# Mutating a minibinder against a Mesorhizobium KTSC domain-containing protein

The target was a KTSC domain-containing protein from an unclassified Mesorhizobium, or possibly one domain of it: MPSTSIRKFDYDPNTRVLSVWFVASGKHYEVLDVPADAVAAFKVAFAKGVYFNSHIRNRYTVRLAPER

The starting minibinder was: SLEQAKREAEKFYKRLKDLLSPSQARELEEAYYAFANYPNKPELSERLHQVLINAAKEDPAAIDKVNEQEQREEAEAAAAAAGGGKKKKKKNQ

Modelled complex:
């Protein structure tokens, strides 16, 4: 399970991929097919790592990004 | 964890409260302290989140500014952790 602290995030509306980088692991995850309104709700979450684990991780396909 | 959520909520609140209109800042303060006193009650975290959604509709730049500040601070902390003790040293030795 990834750390709940998120270092940064980025969203590409053309591919609908939300990228999230976790502080403790340093890992970059890609969340696939995320609608823009879900990203808007994520952007205002006061504890984004907690929000990710409770509202995103089990609703969308998540994969470890291929970049290394 | 609840402790991480409390810490992150406090930081987000303190960075954001001075950027909002007085009425929204008051609404945020009420929702934040309710959550901070009972962080295990999901309805209070949902209320705080909804207040933040509403604040972003009224002033999206304020939310973006707080997120950018958090990302900058996390990037600096990550760089310090990864770069460890090599820095500075020399002339700054």
């Amino acid at each position: 399970m990834p750390s709940t602290s998120i270092r940064k995030f980025d969203y590409d509306p053309n591919t609908r991929v939300l990228s999230v980088w976790f502080v403790a692991s340093g890992k970059h995850y890609e969340v696939l097919d995320v609608p823009a309104d879900a990203v808007a709700a994520f952007k205002v979450a006061f504890a984004k790592g907690v929000y990710f684990n409770s509202h995103i991780r089990n609703r969308y396909t998540v994969r470890l990004a291929p970049e290394r | 964890s609840l402790e991480q959520a409390k810490r992150e909520a406090e930081k987000f609140y303190k960075r954001l409260k001075d950027l909002l209109s007085p009425s929204q800042a008051r609404e945020l303060e009420e929702a934040y302290y309710a959550f901070a006193n009972y962080p295990n009650k999901p309805e209070l975290s949902e209320r705080l989140h909804q207040v933040l959604i509403n604040a972003a509709k009224e002033d999206p730049a304020a939310i973006d500014k707080v997120n950018e500040q958090e990302q900058r601070e996390e990037a600096e902390a990550a760089a310090a952790a990864a770069g460890g003790g090599k820095k500075k040293k020399k002339k700054n030795q």

All structures and binding effects described here were inferred by computation, not observed in experiments.

## Helices 1 and 3 and the target's A40 to K48 stretch

The first mutant changed the binder's E to Y at position 8, H to E at 49 and E to D at 70. E8 had touched target S5 and A47, and E70 had grazed target K48. H49 had hydrogen-bonded to the target's A41 backbone, lying against A41, V44, A45 and Y51. There was reason to expect weaker binding. Y8 reached target F46 and K48, but E49 only skimmed target V44, and the binder shifted its F12 and L48 off F46. That lost packing probably outweighed the gains, and the start remained the working design.

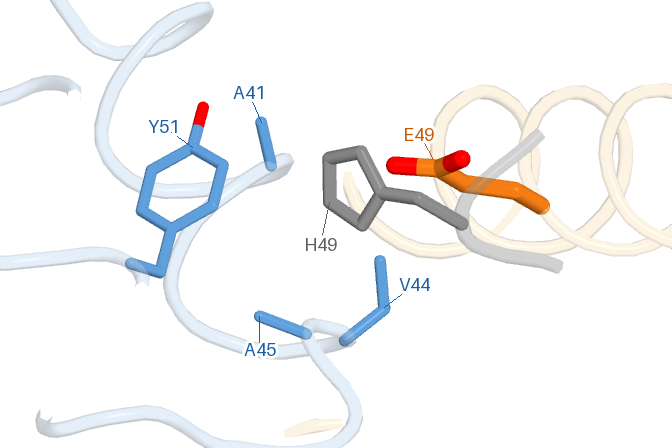
H (gray) to E (orange) at position 49, with target A41, V44, A45 and Y51 in blue. Dashes in these pictures mark polar contacts in a single prediction; the text goes by what most predictions agree on, which may be fewer bonds.

Next came S to A at position 1, Q to N at 4 and H to L at 49. S1 had brushed target V50, and Q4 had hydrogen-bonded to target T4 and S5. This mutant showed reduced predicted binding. The shorter N4 lost those bonds and L49 kept only target V44, and either loss could have been responsible.

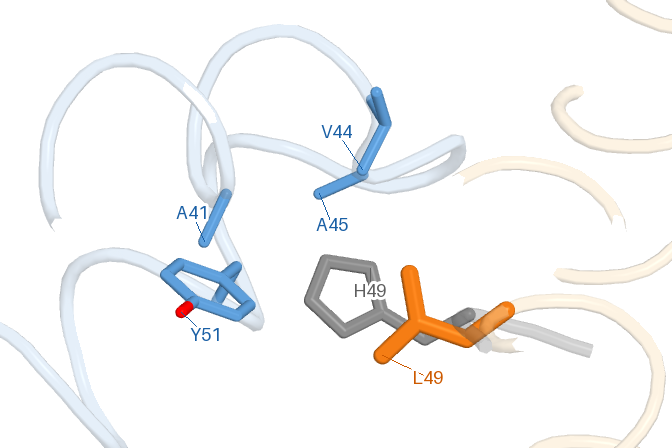
H to L at position 49, beside target A41, V44, A45 and Y51.

L to F at position 48, A to L at 56 and A to W at 75 enlarged side chains that had, respectively, rested on target F46, grazed target V44 and lacked a steady partner. When they entered the working design, predicted binding declined. L56 reached target A40, K43 and V44, and W75 met target R7, but binder H49 left target A41 and V44, perhaps displaced by the added bulk.

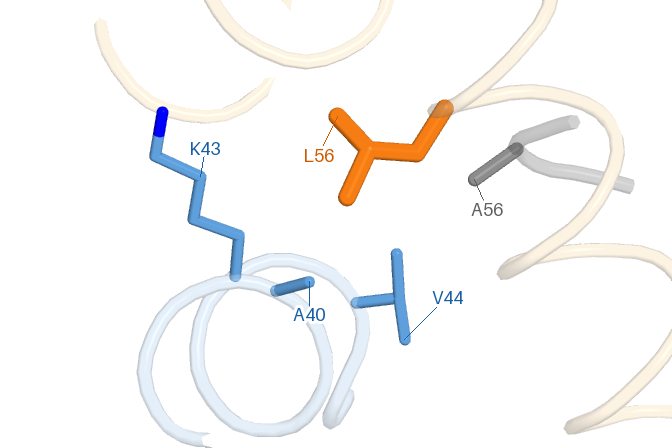
A to L at position 56, beside target A40, K43 and V44.

## The target's F46 loop and F9 strand

E to R at position 8 came with F to H at 12 and Q to L at 71. F12 had leaned on target F46, and Q71, in helix 4, on target K8 and F9. The prediction was a probable impairment. In a shifted pose, R8 and H12 both touched target F46, while L71 kept target F9. Polar histidine may have been a poorer partner for the nonpolar F46 ring.

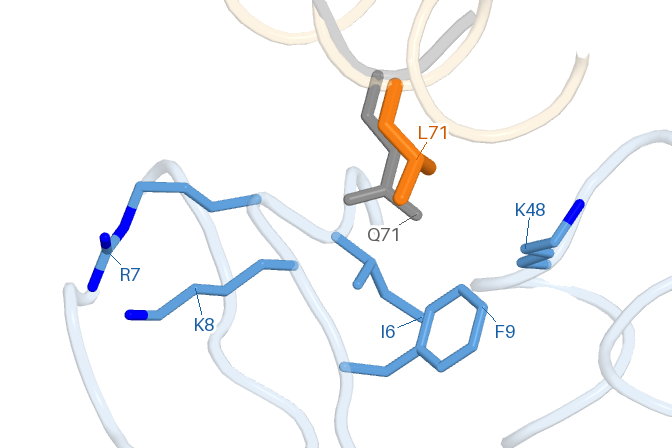
Q to L at position 71 near target K8 and F9, with the old binder overlaid on the new pose.

Another mutant carried F to K at position 12, I to L at 53 and A to L at 75. Unlike F12 with its firm contact, I53 had only brushed target V44. Weaker binding was to be expected. L53 settled on V44 and L75 found no partner, while K12 put a positive charge near target K48, where repulsion was a plausible cost.

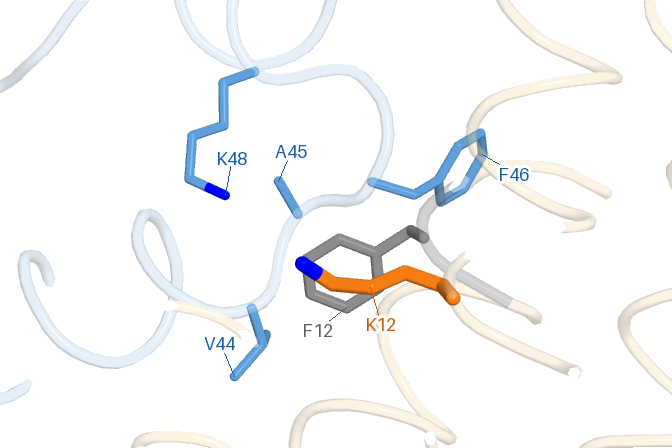
F to K at position 12, beside target F46 and K48.

E to R at position 8 returned with S to Q at 45 and Q to I at 71. S45 had lain at the edge of target F46. The mutant showed poorer modelled binding. R8 touched F46, I71 touched target R7 and F9, and Q45 made no lasting contact. The binder moved, taking its F35 off target F46 and its H49 off target A41, which may have contributed.

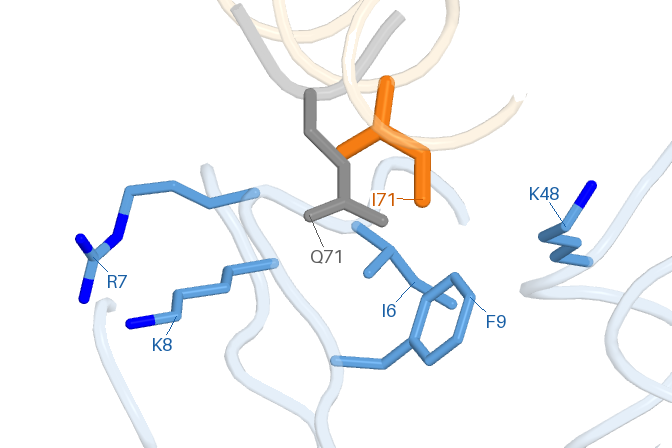
Q to I at position 71, beside target R7, K8 and F9.

F to L at position 12, H to R at 49 and I to M at 53 all altered residues facing the target's V44 and F46 region. With these in the working design, computed binding fell. L12 retained target F46 and M53 reached target A41 and V44, but R49 made only glancing contact. The long, charged arginine apparently fitted histidine's niche poorly.

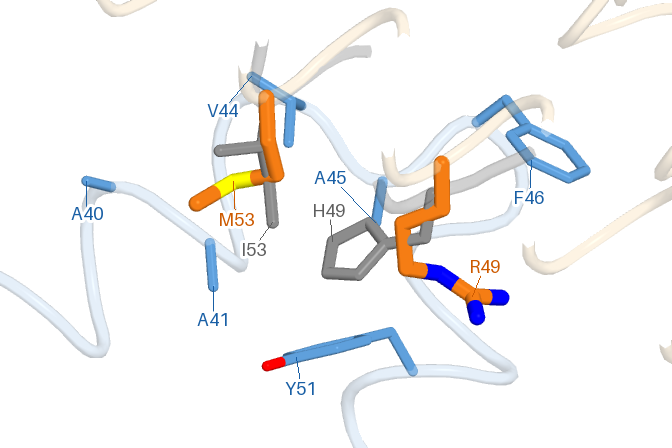
H to R at position 49 and I to M at 53, near target A41, V44, F46 and Y51.

A to L at position 5 was combined with E to Y at 8 and A to L at 56. A5 had skimmed target F46, A47 and V50, E8 had hydrogen-bonded to target S5, and A56 had scarcely reached target V44. The prediction was a probable improvement, and this became the working design. In a shifted pose, Y8 lay on target F46 and A47, while L5 merely grazed F46. L56 covered target A40, K43 and V44, joined on that helix by binder I53 and I63. Broader nonpolar packing seemed to outweigh losses that included binder H49's backbone hydrogen bond. Y8 and L56 had each appeared in a poorer mutant, so the credit belonged to the combination.

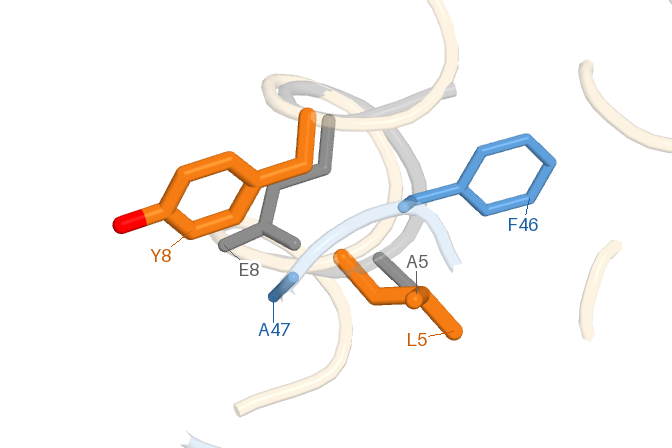
E to Y at position 8 and A to L at 5 near target F46 and A47, with the old binder overlaid on the new pose.

On this background came F to I at position 12, I to V at 53 and A to Y at 75. F12 had contacted target F46, I53 target A40 and V44, and A75, faintly, target V23. There was reason to expect much weaker binding. No reliable complex emerged, so thinner packing at 12 and 53 was only a possible explanation.

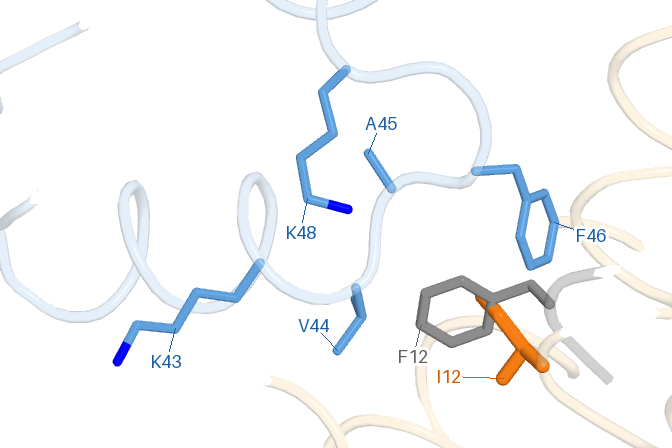
F to I at position 12, overlaid on the earlier pose near target F46 and K48.

Helix 4 then received E to R at position 70, Q to L at 71 and A to E at 78. In the working design, E70 had grazed target F46, Q71 had rested on target R7 and F9, and A78 on target V23. The mutant showed improved predicted binding, and all three mutations were carried forward. The pose shifted, with L71 against target I6, F9 and K48, E78 hydrogen-bonded to target S3, and binder A75 on target V23. R70 had no steady partner. Leucine plausibly suited that largely nonpolar patch, although its earlier appearance in a poorer mutant suggested that context mattered.

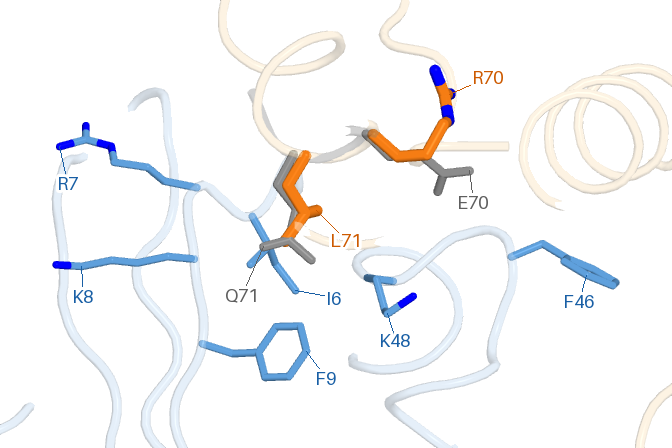
Q to L at position 71 and E to R at 70, near target I6, F9, F46 and K48.

## Helix 3 against the target's A40 and V44

E to A at position 46, I to V at 53 and D to E at 64 followed. Binder E46 had lacked a stable contact, I53 had pressed on target A40 and V44, and D64 had brushed target K43. Once these were introduced, predicted binding dropped sharply, and the binder could not be placed with confidence. This repeat made the shorter valine a suspect, though it was never tested alone.

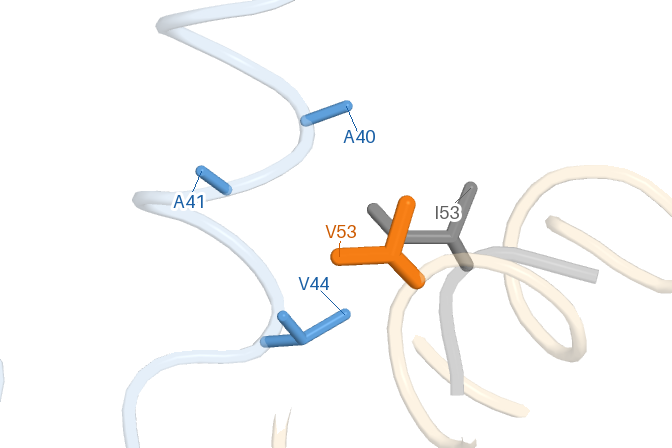
I to V at position 53, beside target A40, A41 and V44.

L to I at position 48 accompanied I to K at 53 and Q to D at 93. L48 had sat against target F46, and Q93 had skimmed target V50. The prediction was a probable severe impairment. No trustworthy pose resulted, but burying a lysine against target A40 and V44 would likely have been costly.

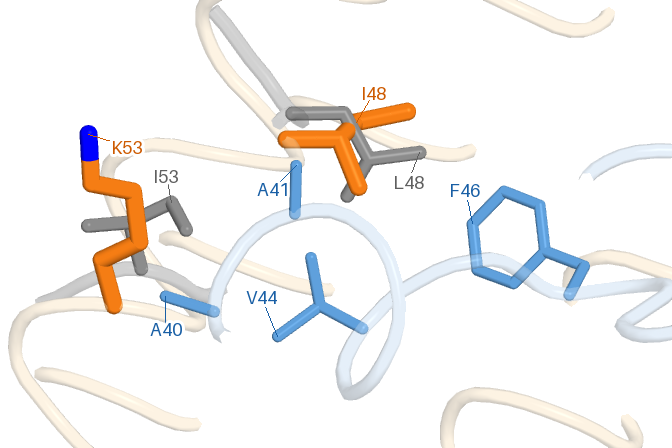
I to K at position 53 and L to I at 48, overlaid on the earlier pose near target A40, V44 and F46.

I to F at position 53 came with N to K at 67 and K to W at 89. N67 had touched target F9 and hydrogen-bonded to the target's K48 and K43 backbone, while K89 had grazed target S3. Far weaker binding was to be expected. The complex was too uncertain to read, leaving crowding by F53 and the loss of N67's bonds as conjectures.

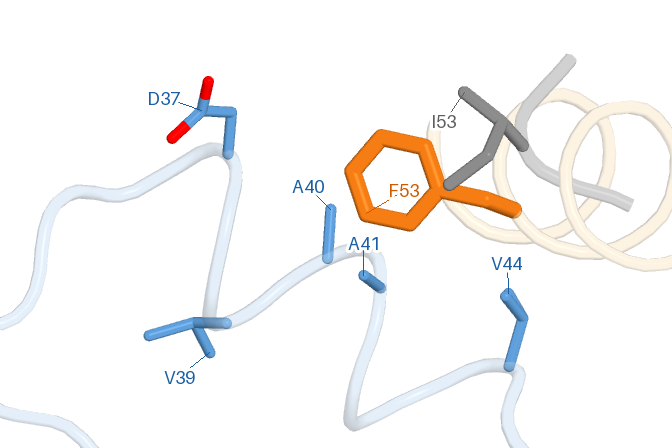
I to F at position 53, overlaid on the earlier pose near target A40, A41 and V44.

## Binder positions 71 and 8, and the tail

L to Y at position 71 was joined by K to E at 89 and K to R at 91. L71 had nestled among target I6, F9 and K48, while the tail lysines had lightly touched target S3, T4, A47 and V50. The mutant showed greatly reduced predicted binding. Y71 lay on target R7 instead, and the shifted binder lost its A75 and E78 contacts. Tyrosine may have been too large for leucine's site.

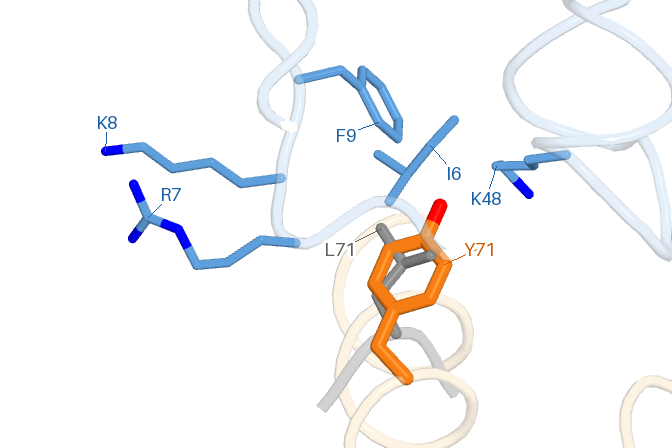
L to Y at position 71, beside target I6, R7, F9 and K48.

Next were Y to I at position 8, A to V at 9 and N to S at 92. Y8 had covered target F46 and A47, A9 had abutted F46, and N92 had brushed target V50. With these in the working design, modelled binding declined steeply. I8 and V9 still touched F46, but I8 missed A47 and S92 had no steady partner. Isoleucine perhaps could not replace a broad ring.

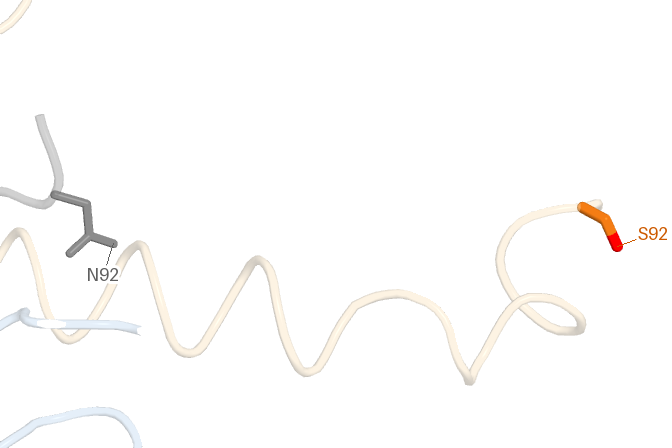
N to S at position 92, with the old binder overlaid on the new pose and no target residue near enough to draw.

Y to I at position 8 recurred with K to T at 89 and K to I at 91, replacing the ring on target F46 and A47 and the lightly engaged lysines. The prediction was a probable large impairment. The pose shifted, I8 again touched only F46, and neither new tail residue held a contact. The recurrence pointed toward position 8, though the tail changed both times.

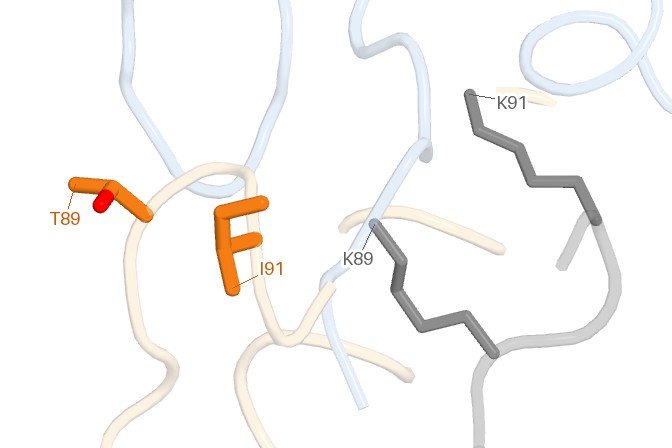
K to I at position 91 and K to T at 89, with the old binder overlaid on the new pose and no target residue within drawing range.

## The nonpolar surface around the target's V44 and F46

F to I at position 12 came with L to A at 52 and L to Q at 56. L52 had bridged target V44 and F46, and L56 had lain across target A40, K43 and V44. There was reason to expect far weaker binding. No dependable pose was found, possibly because so much nonpolar surface had been removed at once.

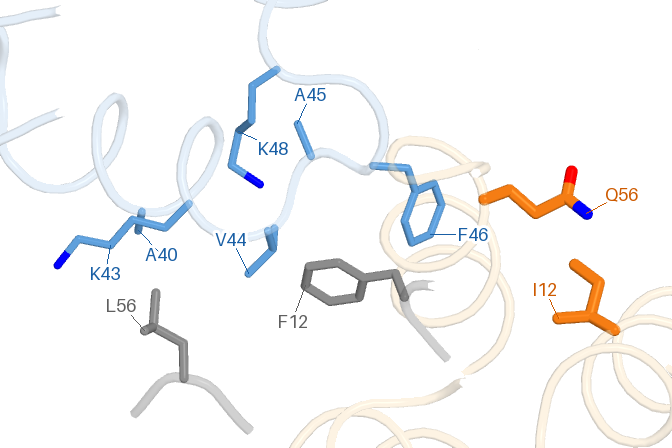
L to Q at position 56 and F to I at 12, overlaid on the earlier pose near target A40, K43, V44 and F46.

L to S at position 5 accompanied F to Y at 12 and I to W at 63. L5 had grazed target F46, F12 had rested on it, and I63 had lain along target K43. The mutant showed much poorer predicted binding. Its placement was uncertain, so contacts could not explain the result.

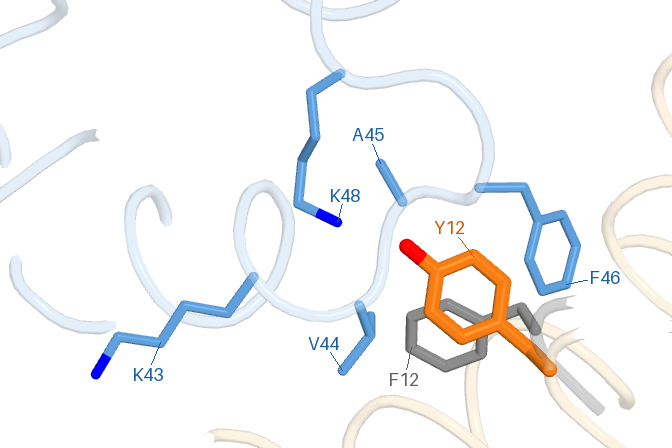
F to Y at position 12, overlaid on the earlier pose near target V44, F46 and K48.

## The whole interface

The best design combined A to L at position 5, E to Y at 8, A to L at 56, E to R at 70, Q to L at 71 and A to E at 78. It had a confidently modelled interface and was predicted to bind far better than the start.

Its sequence was: SLEQLKRYAEKFYKRLKDLLSPSQARELEEAYYAFANYPNKPELSERLHQVLINALKEDPAAIDKVNEQRLREEAEAEAAAAGGGKKKKKKNQ

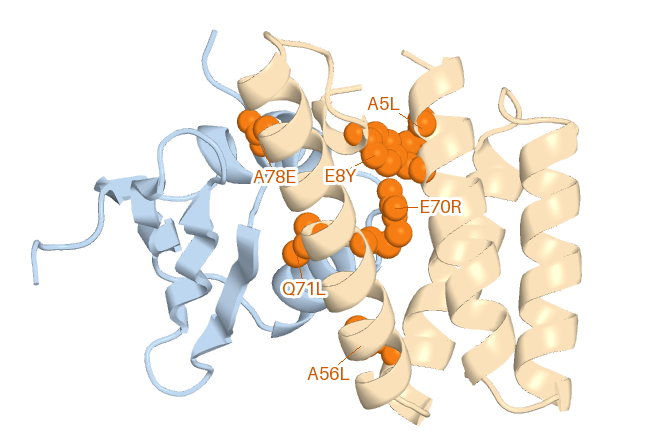
The final complex, with the target pale blue, the binder pale orange and the mutated side chains as orange spheres.

The predictions favored a binder that surrounded target F46 with aromatic Y8 and F12, small A9, and aliphatic L48 and L52. They favored medium-sized nonpolar side chains at 53, 56 and 63 over the target's A40, K43 and V44, with histidine at 49 beside target A41. On helix 4, they favored keeping N67 for its hydrogen bonds, with leucine at 71 against target I6, F9 and K48, A75 on target V23, and E78 bonded to target S3.

They disfavored mutants that replaced F12, H49 or I53, traded the ring at 8 for isoleucine, put tyrosine at 71, or brought charge into the nonpolar center or a lysine near target K48. Because mutations always came in groups, each of these preferences remained an inference.